User: The target is the GBS Bsp-like repeat-containing protein from Streptococcus suis: KPTGTITIENRNDAQGTFDVRVTNISSPKDIASVILPTWSQKDDLRWYEATRQSDGSYKLTVNKKDHKYRTGTYTVHLYYKDSNGGLTGAGGTTTHLSEAKPTGTITIENRNDAQGTFDVRVTNVSS

The starting antibody Fv, numbered sequentially along each chain, is: VH: EVQLQQSGAELVRPGALVKLSCKASGFTFTDYYMHWVKQRPEQGLEWIGRINPEDGDTIYDPKFQGKASITADTSSNTAYLQLSSLTSEDTAVYYCARGPKDLIFSPMDYWGQGTSVTVSS VL: DIQMTQSPASLSVSVGETVTITCRASENIEKLLAWYQQKQGKSPQLLVYAAGSLADGVPSRFSGSGSGTQYSLKINSLQSEDFGNYYCQHNWYDEVHTFGGGTKLEIK

Structure prediction before any mutation:
């Protein structure tokens, strides 16, 4: 019976990202690649291949830009693909991405006390 | 060995009710959805619905709402398909099939032998 | 519900030829598609799942491909035992599992 531990790491609402790490990998068949189908809703399902790390784990970074910029619950499943292309399911997990908090820098420019005027500039806006 | 053994052929009258069975062996029954599929020669395969035997949750094709009722009995590892208000259009072979629960899709990887239902006046 | 349009409806070919059967979904189903073979007088059998993964025991002359709304089943070097009916199916676990209309493959 296939096994694997799925860990959600480095969740970053400002960037709209989270990392998926897979450890404790075992399958009765050979493992040619580690596949992580990930979605927030059906119409943004993506079939990702995780990257093998030097310590033998597998890692993937998910970005909401690839999932129609959706926030909310994301589902990640785990499959092992063998050398013949067969898929074996090994579990799943969920995580949550929240909206990024807006940010910006306010600068007062061109102040003129004699005329009672100044300009306001907003820069470095993010969301 | 995985087996799905379906009940025998049925000859029934219009307006009657029939209950078909599908007994599972060789695998953990509650690890799989149980699907039911109708086949008329001219129409190909029609998916009726599926049940999660663990909690009884069902999904039906809208075409079979009110016609079909799917149940499962985990003590006997048996899934059932009940068809009500039978008409000649219900004459078909009915298959059960299992599909994995822990995947984002449920391919029907093992099928029963089929049960022939004939509705005649 | 998702509609699956399968073509051709029938096909007559010789042993050794290459055959392609297609299936179009009414909306993006992103590889949540299976192919089944049904030989005369037998139950259907799973050939392909997840659009491109072969079921255990299926000969390598079968292959599936596709993404989005367009999918294909290809049979290379057709054998006499391959005749019968072929069906595609959309099968997202939490939705209606719609079959295509089928393709009858006859050996010339």

All structures and binding outcomes here are computed predictions, not measurements.

The first candidate has light-chain S53→N and E95→Q. S53 hydrogen-bonds to the backbone of target G85, and E95 forms a salt bridge with target K42. Would these edits hurt binding?

Model: Yes, they're predicted to hurt. No reliable binding pose emerges. Glutamine lacks the charge for the salt bridge, and asparagine may fit poorly beside target G85, so either could be responsible. The starting design remains the parent.

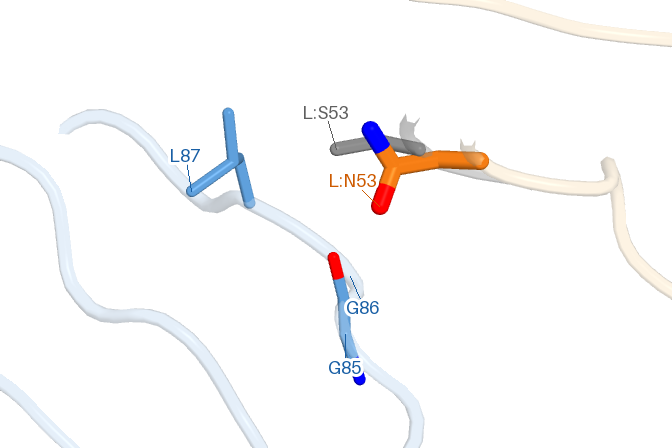
Light-chain S53→N, with the old side chain gray, the new one orange, and target G85, G86 and L87 blue. In every panel, a dashed line is a polar contact in that particular model; the text goes by what most predictions agree on, which may be fewer bonds.

User: Is light-chain S53→G alone, at that same contact with target G85, harmful or helpful?

Model: Harmful, the prediction suggests, so it is dropped. The pose is uncertain, but glycine has no hydroxyl to offer the target backbone and may also loosen the loop.

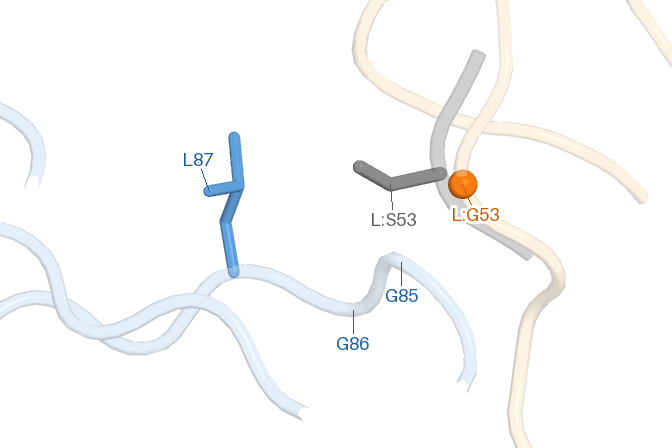
Light-chain S53→G beside target G85, G86 and L87.

User: Light-chain E27 forms a salt bridge with target K42. How does light-chain E27→Y, together with S53→G, alter recognition?

Model: Predicted recognition worsens, and the parent stays. Again the antibody cannot be placed with confidence. The uncharged tyrosine evidently fails to make up for the missing serine.

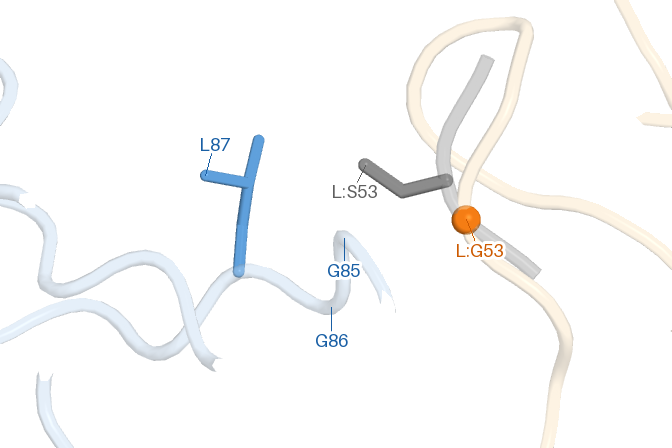
Light-chain S53→G, one edit of this pair, near target G85 and L87.

User: Light-chain E30 rests against target L45 and bonds through its backbone to target W47, which light-chain K31 only grazes. Do E30→V and K31→V strengthen, weaken or preserve binding?

Model: They weaken it, by this estimate, and neither is kept. There is no dependable pose to explain why, though two branched, nonpolar side chains might reshape this loop, CDR-L1.

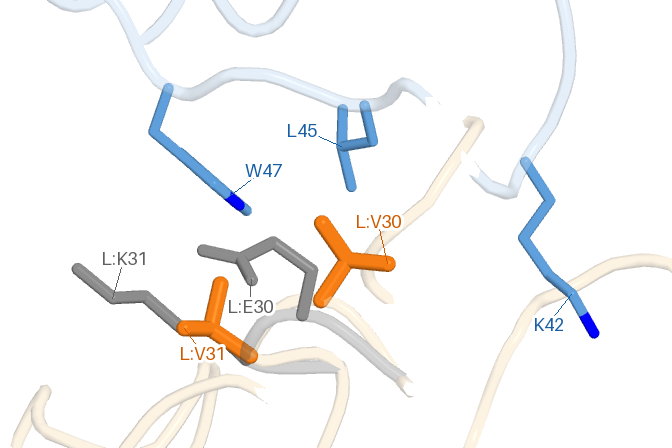
Light-chain E30→V and K31→V laid onto the parent's pose, near target K42, L45 and W47.

User: Light-chain D56 pairs with target K29, while light-chain S53 bonds to target G85. Which way does binding move with S53→M and D56→L?

Model: Downward, in the prediction, so the parent stands. The new contacts are uncertain, but neither hydrophobic side chain can reproduce the polar interaction it replaces, which is the likely cost.

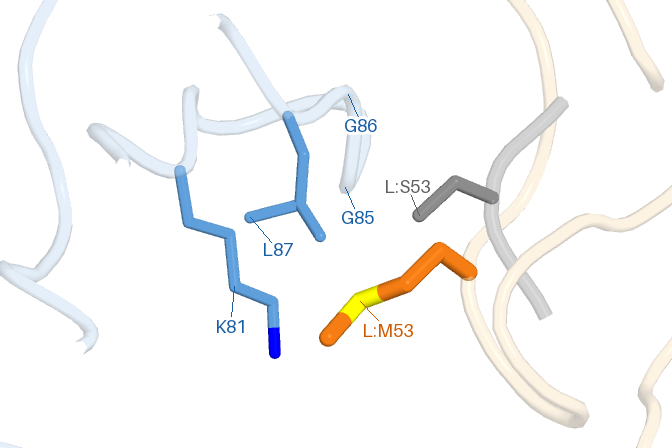
Light-chain S53→M near target K81, G85 and L87.

User: Heavy-chain F105 lies against target W47 and Y79, and light-chain E30 contacts target L45 and W47. Would F105→I with E30→N hurt binding?

Model: No, they're expected to help, and this candidate becomes the parent. Heavy-chain I105 only brushes target Y79. Light-chain N30 keeps the old contacts and adds a hydrogen bond to the backbone of target K42. The smaller side chains may let the loops settle better, but neither edit can be credited alone.

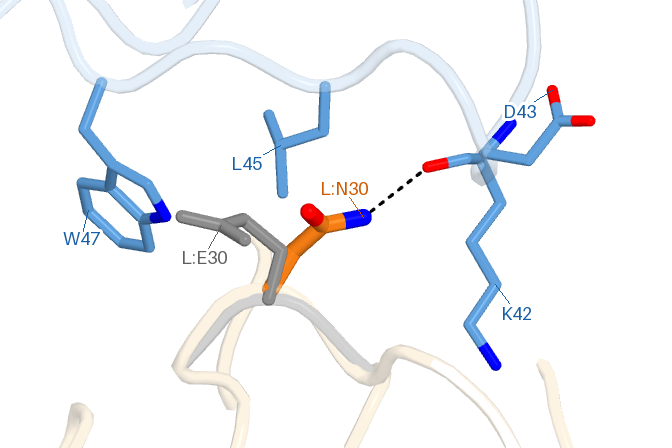
Light-chain E30→N near target K42, L45 and W47.

User: Heavy-chain L103 touches target Y79, while light-chain V96 has no consistent target contact. Is L103→Y with V96→Y harmful or helpful?

Model: Helpful, by a large predicted margin, and both carry forward. Heavy-chain Y103 covers target Y79 and G89, while light-chain Y96 still makes no steady contact. Heavy-chain I104 shifts its packing from target W47 and H77 to Y79. The backbones of heavy-chain I104 and I105 gain hydrogen bonds to target H77 and Y79, respectively. Their loop, CDR-H3, seems better seated along the target strand, which either edit could promote.

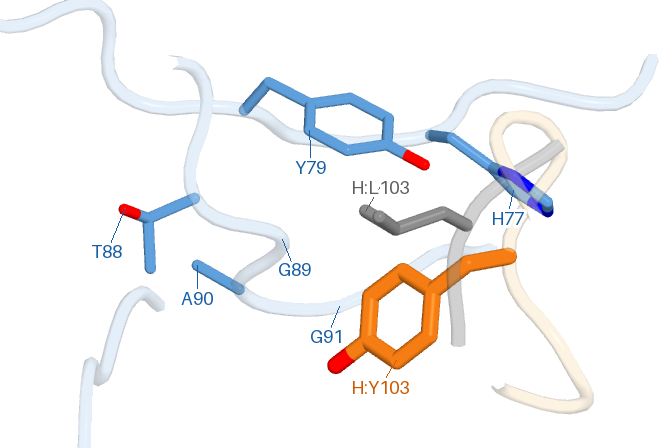
Heavy-chain L103→Y near target H77, Y79 and G89.

User: Heavy-chain I105 now sits against target W47 and Y79, and light-chain L32 against target L45 and W47. How do I105→V and L32→E alter recognition?

Model: Modelled recognition worsens sharply, so both are discarded. Heavy-chain V105 hardly reaches its partners, light-chain E32 turns to a salt bridge with target K42, and light-chain N30 loses its backbone bond to target W47. Heavy-chain Y103 gains a bond to target G89, but disrupting the hydrophobic patch probably costs more.

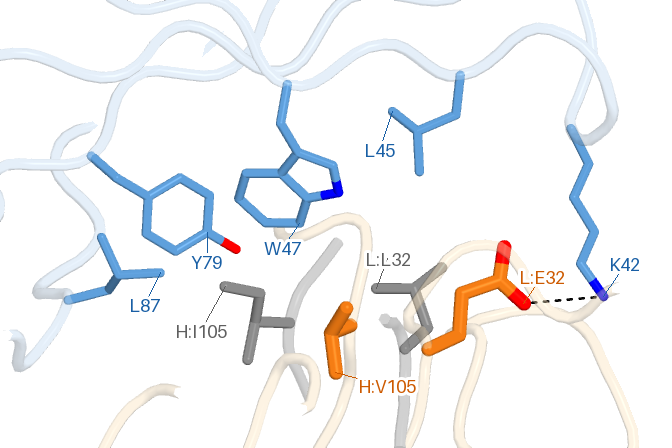
Heavy-chain I105→V and light-chain L32→E near target K42, L45, W47 and Y79.

User: Light-chain N30 contacts target L45 and W47, and light-chain D56 pairs with target K29. What is your estimate for N30→F with D56→E: stronger, weaker or preserved binding?

Model: Roughly preserved, by this estimate, and the parent stays. Light-chain F30 adds contact with target D43 while keeping the old ones, and light-chain E56 retains the salt bridge. Position 30 may tolerate the change because its bond to target W47 uses the backbone.

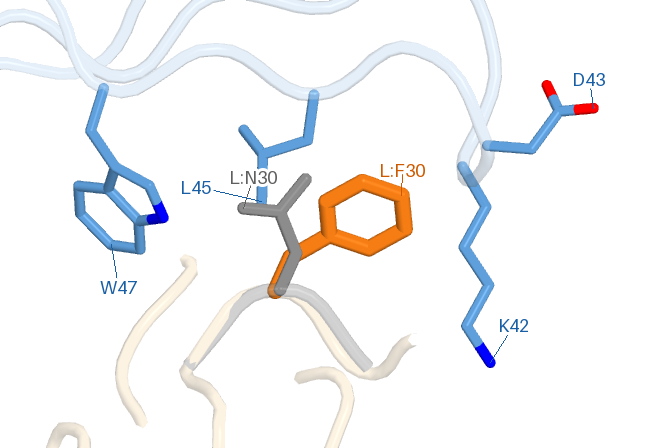
Light-chain N30→F near target D43, L45 and W47.

User: Suppose light-chain N30→F comes instead with S53→I, replacing the serine bonded to target G85. In which direction does binding go?

Model: Steeply downward, as computed, so neither is kept. Light-chain F30 makes the same contacts as before. Light-chain I53 gives up the hydrogen bond and leans on target L87, while light-chain Y49 loses its packing there. That points toward isoleucine as the problem, although it is not tested alone.

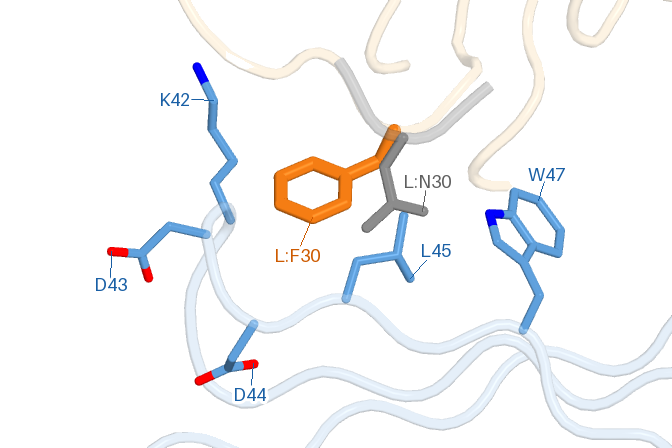
Light-chain N30→F near target D43, D44, L45 and W47.

User: Heavy-chain Y103 covers target Y79 and G89. Light-chain Y49, in the framework, touches target L87 and bonds to its backbone. Would Y103→W with Y49→D hurt?

Model: No, little effect is predicted, and the parent is retained. Heavy-chain W103 extends onto target A90 and G91, while light-chain D49 loses steady contact. Light-chain S53 picks up a bond to the backbone of target L87. The gains and losses may cancel.

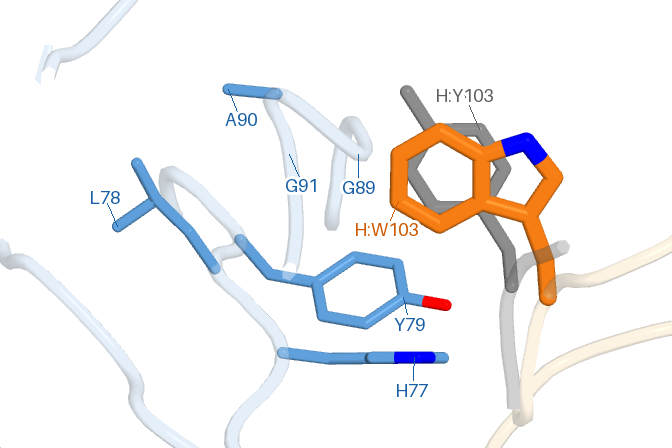
Heavy-chain Y103→W near target Y79, G89, A90 and G91.

User: Light-chain Y93, in CDR-L3, rests on target W39. Is Y93→P harmful or helpful?

Model: Helpful, according to the prediction, making this the new parent. Proline has no steady target contact itself, but light-chain W92 now reaches target L45, and heavy-chain I104 shifts its packing from target L45 to H77. Light-chain Y49 loses its packing on target L87. Proline's restricted backbone may hold CDR-L3 in a shape that suits its neighbours.

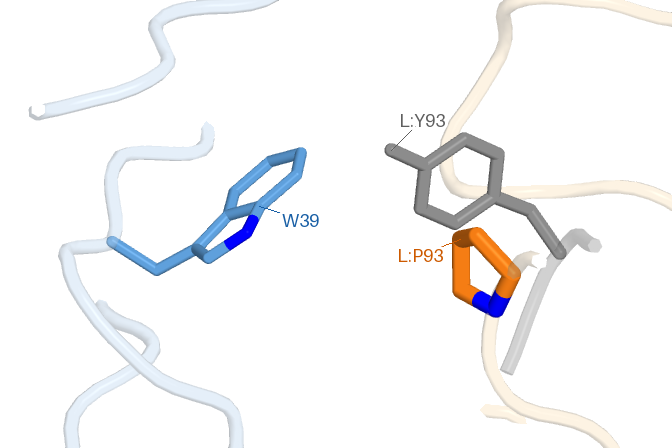
Light-chain Y93→P beside target W39.

User: How does light-chain E95→D, at the salt bridge with target K42, alter recognition?

Model: Recognition is predicted to worsen, so glutamate stays. The salt bridge survives, and heavy-chain I105 even gains contact with target L87, so the contacts don't explain the result. Perhaps the shorter side chain pairs at a less comfortable angle.

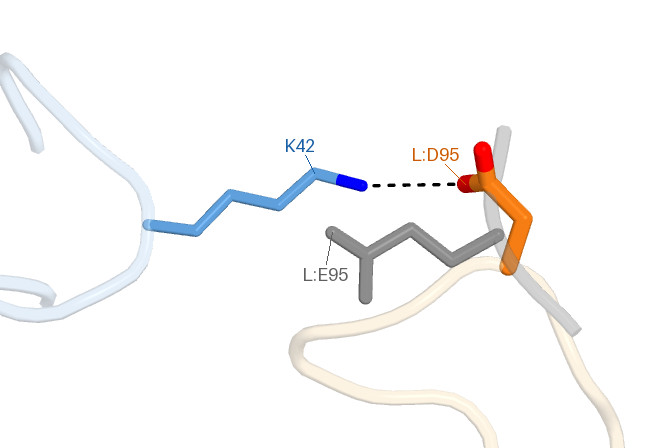
Light-chain E95→D beside target K42.

User: Heavy-chain D102 grazes target H77, and heavy-chain I105 lies against target W47 and Y79. Would you expect D102→A with I105→V to strengthen, weaken or preserve binding?

Model: Weaken it, by this estimate, leaving the parent in place. Both positions keep their contacts, but heavy-chain I104, between them, stops packing against target H77. Either edit might subtly shift CDR-H3.

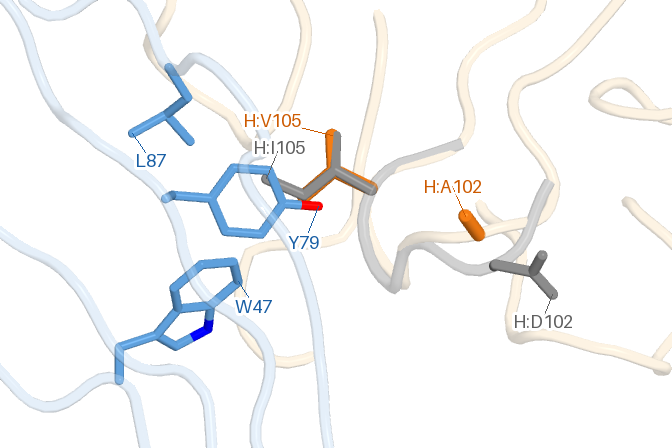
Heavy-chain D102→A and I105→V with target W47, Y79 and L87.

User: Light-chain L32 touches target L45 and W47, and light-chain Y49 bonds to the backbone of target L87. Which direction does binding take with L32→I and Y49→W?

Model: Downward, by a large predicted amount, so both are dropped. Light-chain I32 loses target W47, and light-chain W49 trades the hydrogen bond for packing on target Y79 and L87. Heavy-chain I105 loses its hold on target Y79, whose hydrogen bond passes to heavy-chain I104. Bulky tryptophan may displace CDR-H3, though isoleucine's different branching could also matter.

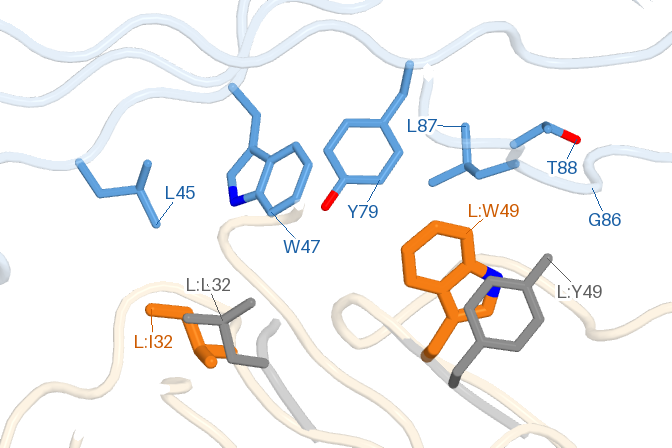
Light-chain L32→I and Y49→W near target L45, W47, Y79 and L87.

User: Heavy-chain Y103 covers target Y79 and G89, and light-chain N30 now hydrogen-bonds to target L45 and W47. Would restoring the starting residues, Y103→L and N30→E, hurt?

Model: No, the prediction shows no real effect, and the parent stays. Heavy-chain L103 reaches target Y79, G89 and G91. Light-chain E30 loses the side-chain hydrogen bonds but keeps its packing and backbone bond, and light-chain E27 regains its salt bridge with target K42. Neither the tyrosine nor the asparagine seems essential here, so their companion edits may have contributed to the earlier gains.

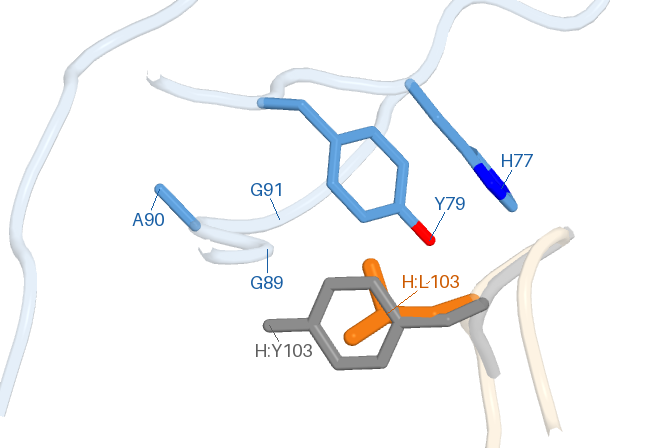
Heavy-chain Y103→L near target Y79, G89 and G91.

User: Which design is best overall?

Model: The candidate that introduces light-chain Y93→P, which is predicted to bind far better than the start. It also carries heavy-chain L103→Y and F105→I, and light-chain E30→N and V96→Y.

Its sequence is: VH: EVQLQQSGAELVRPGALVKLSCKASGFTFTDYYMHWVKQRPEQGLEWIGRINPEDGDTIYDPKFQGKASITADTSSNTAYLQLSSLTSEDTAVYYCARGPKDYIISPMDYWGQGTSVTVSS VL: DIQMTQSPASLSVSVGETVTITCRASENINKLLAWYQQKQGKSPQLLVYAAGSLADGVPSRFSGSGSGTQYSLKINSLQSEDFGNYYCQHNWPDEYHTFGGGTKLEIK

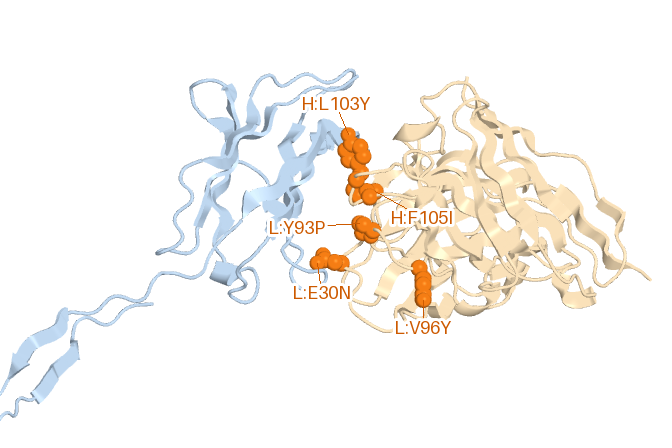
The final complex, with the target pale blue, the binder pale orange, and side chains that differ from the start as orange spheres.

User: What does this target want from a binder?

Model: The predictions favor hydrophobic side chains over target W39, L45, W47 and Y79, secured by backbone hydrogen bonds. Heavy-chain I104 and I105 supply packing and bonds along target H77 and Y79, with light-chain L32 and W92 alongside. Heavy-chain 103 accepts leucine or a large aromatic, and light-chain 30 accepts varied side chains that preserve its backbone bond to target W47. Proline at light-chain 93 appears to help indirectly.

Around that core, they favor light-chain S53 and Y49 bonding to the target backbone, an acid at light-chain 56 for target K29, and glutamate over aspartate at light-chain 95 for target K42. They argue against replacing light-chain S53. On the less direct evidence of paired edits, they also discourage changing light-chain L32, shortening heavy-chain I105 to valine, and placing valines at light-chain 30 and 31 or tryptophan at light-chain 49.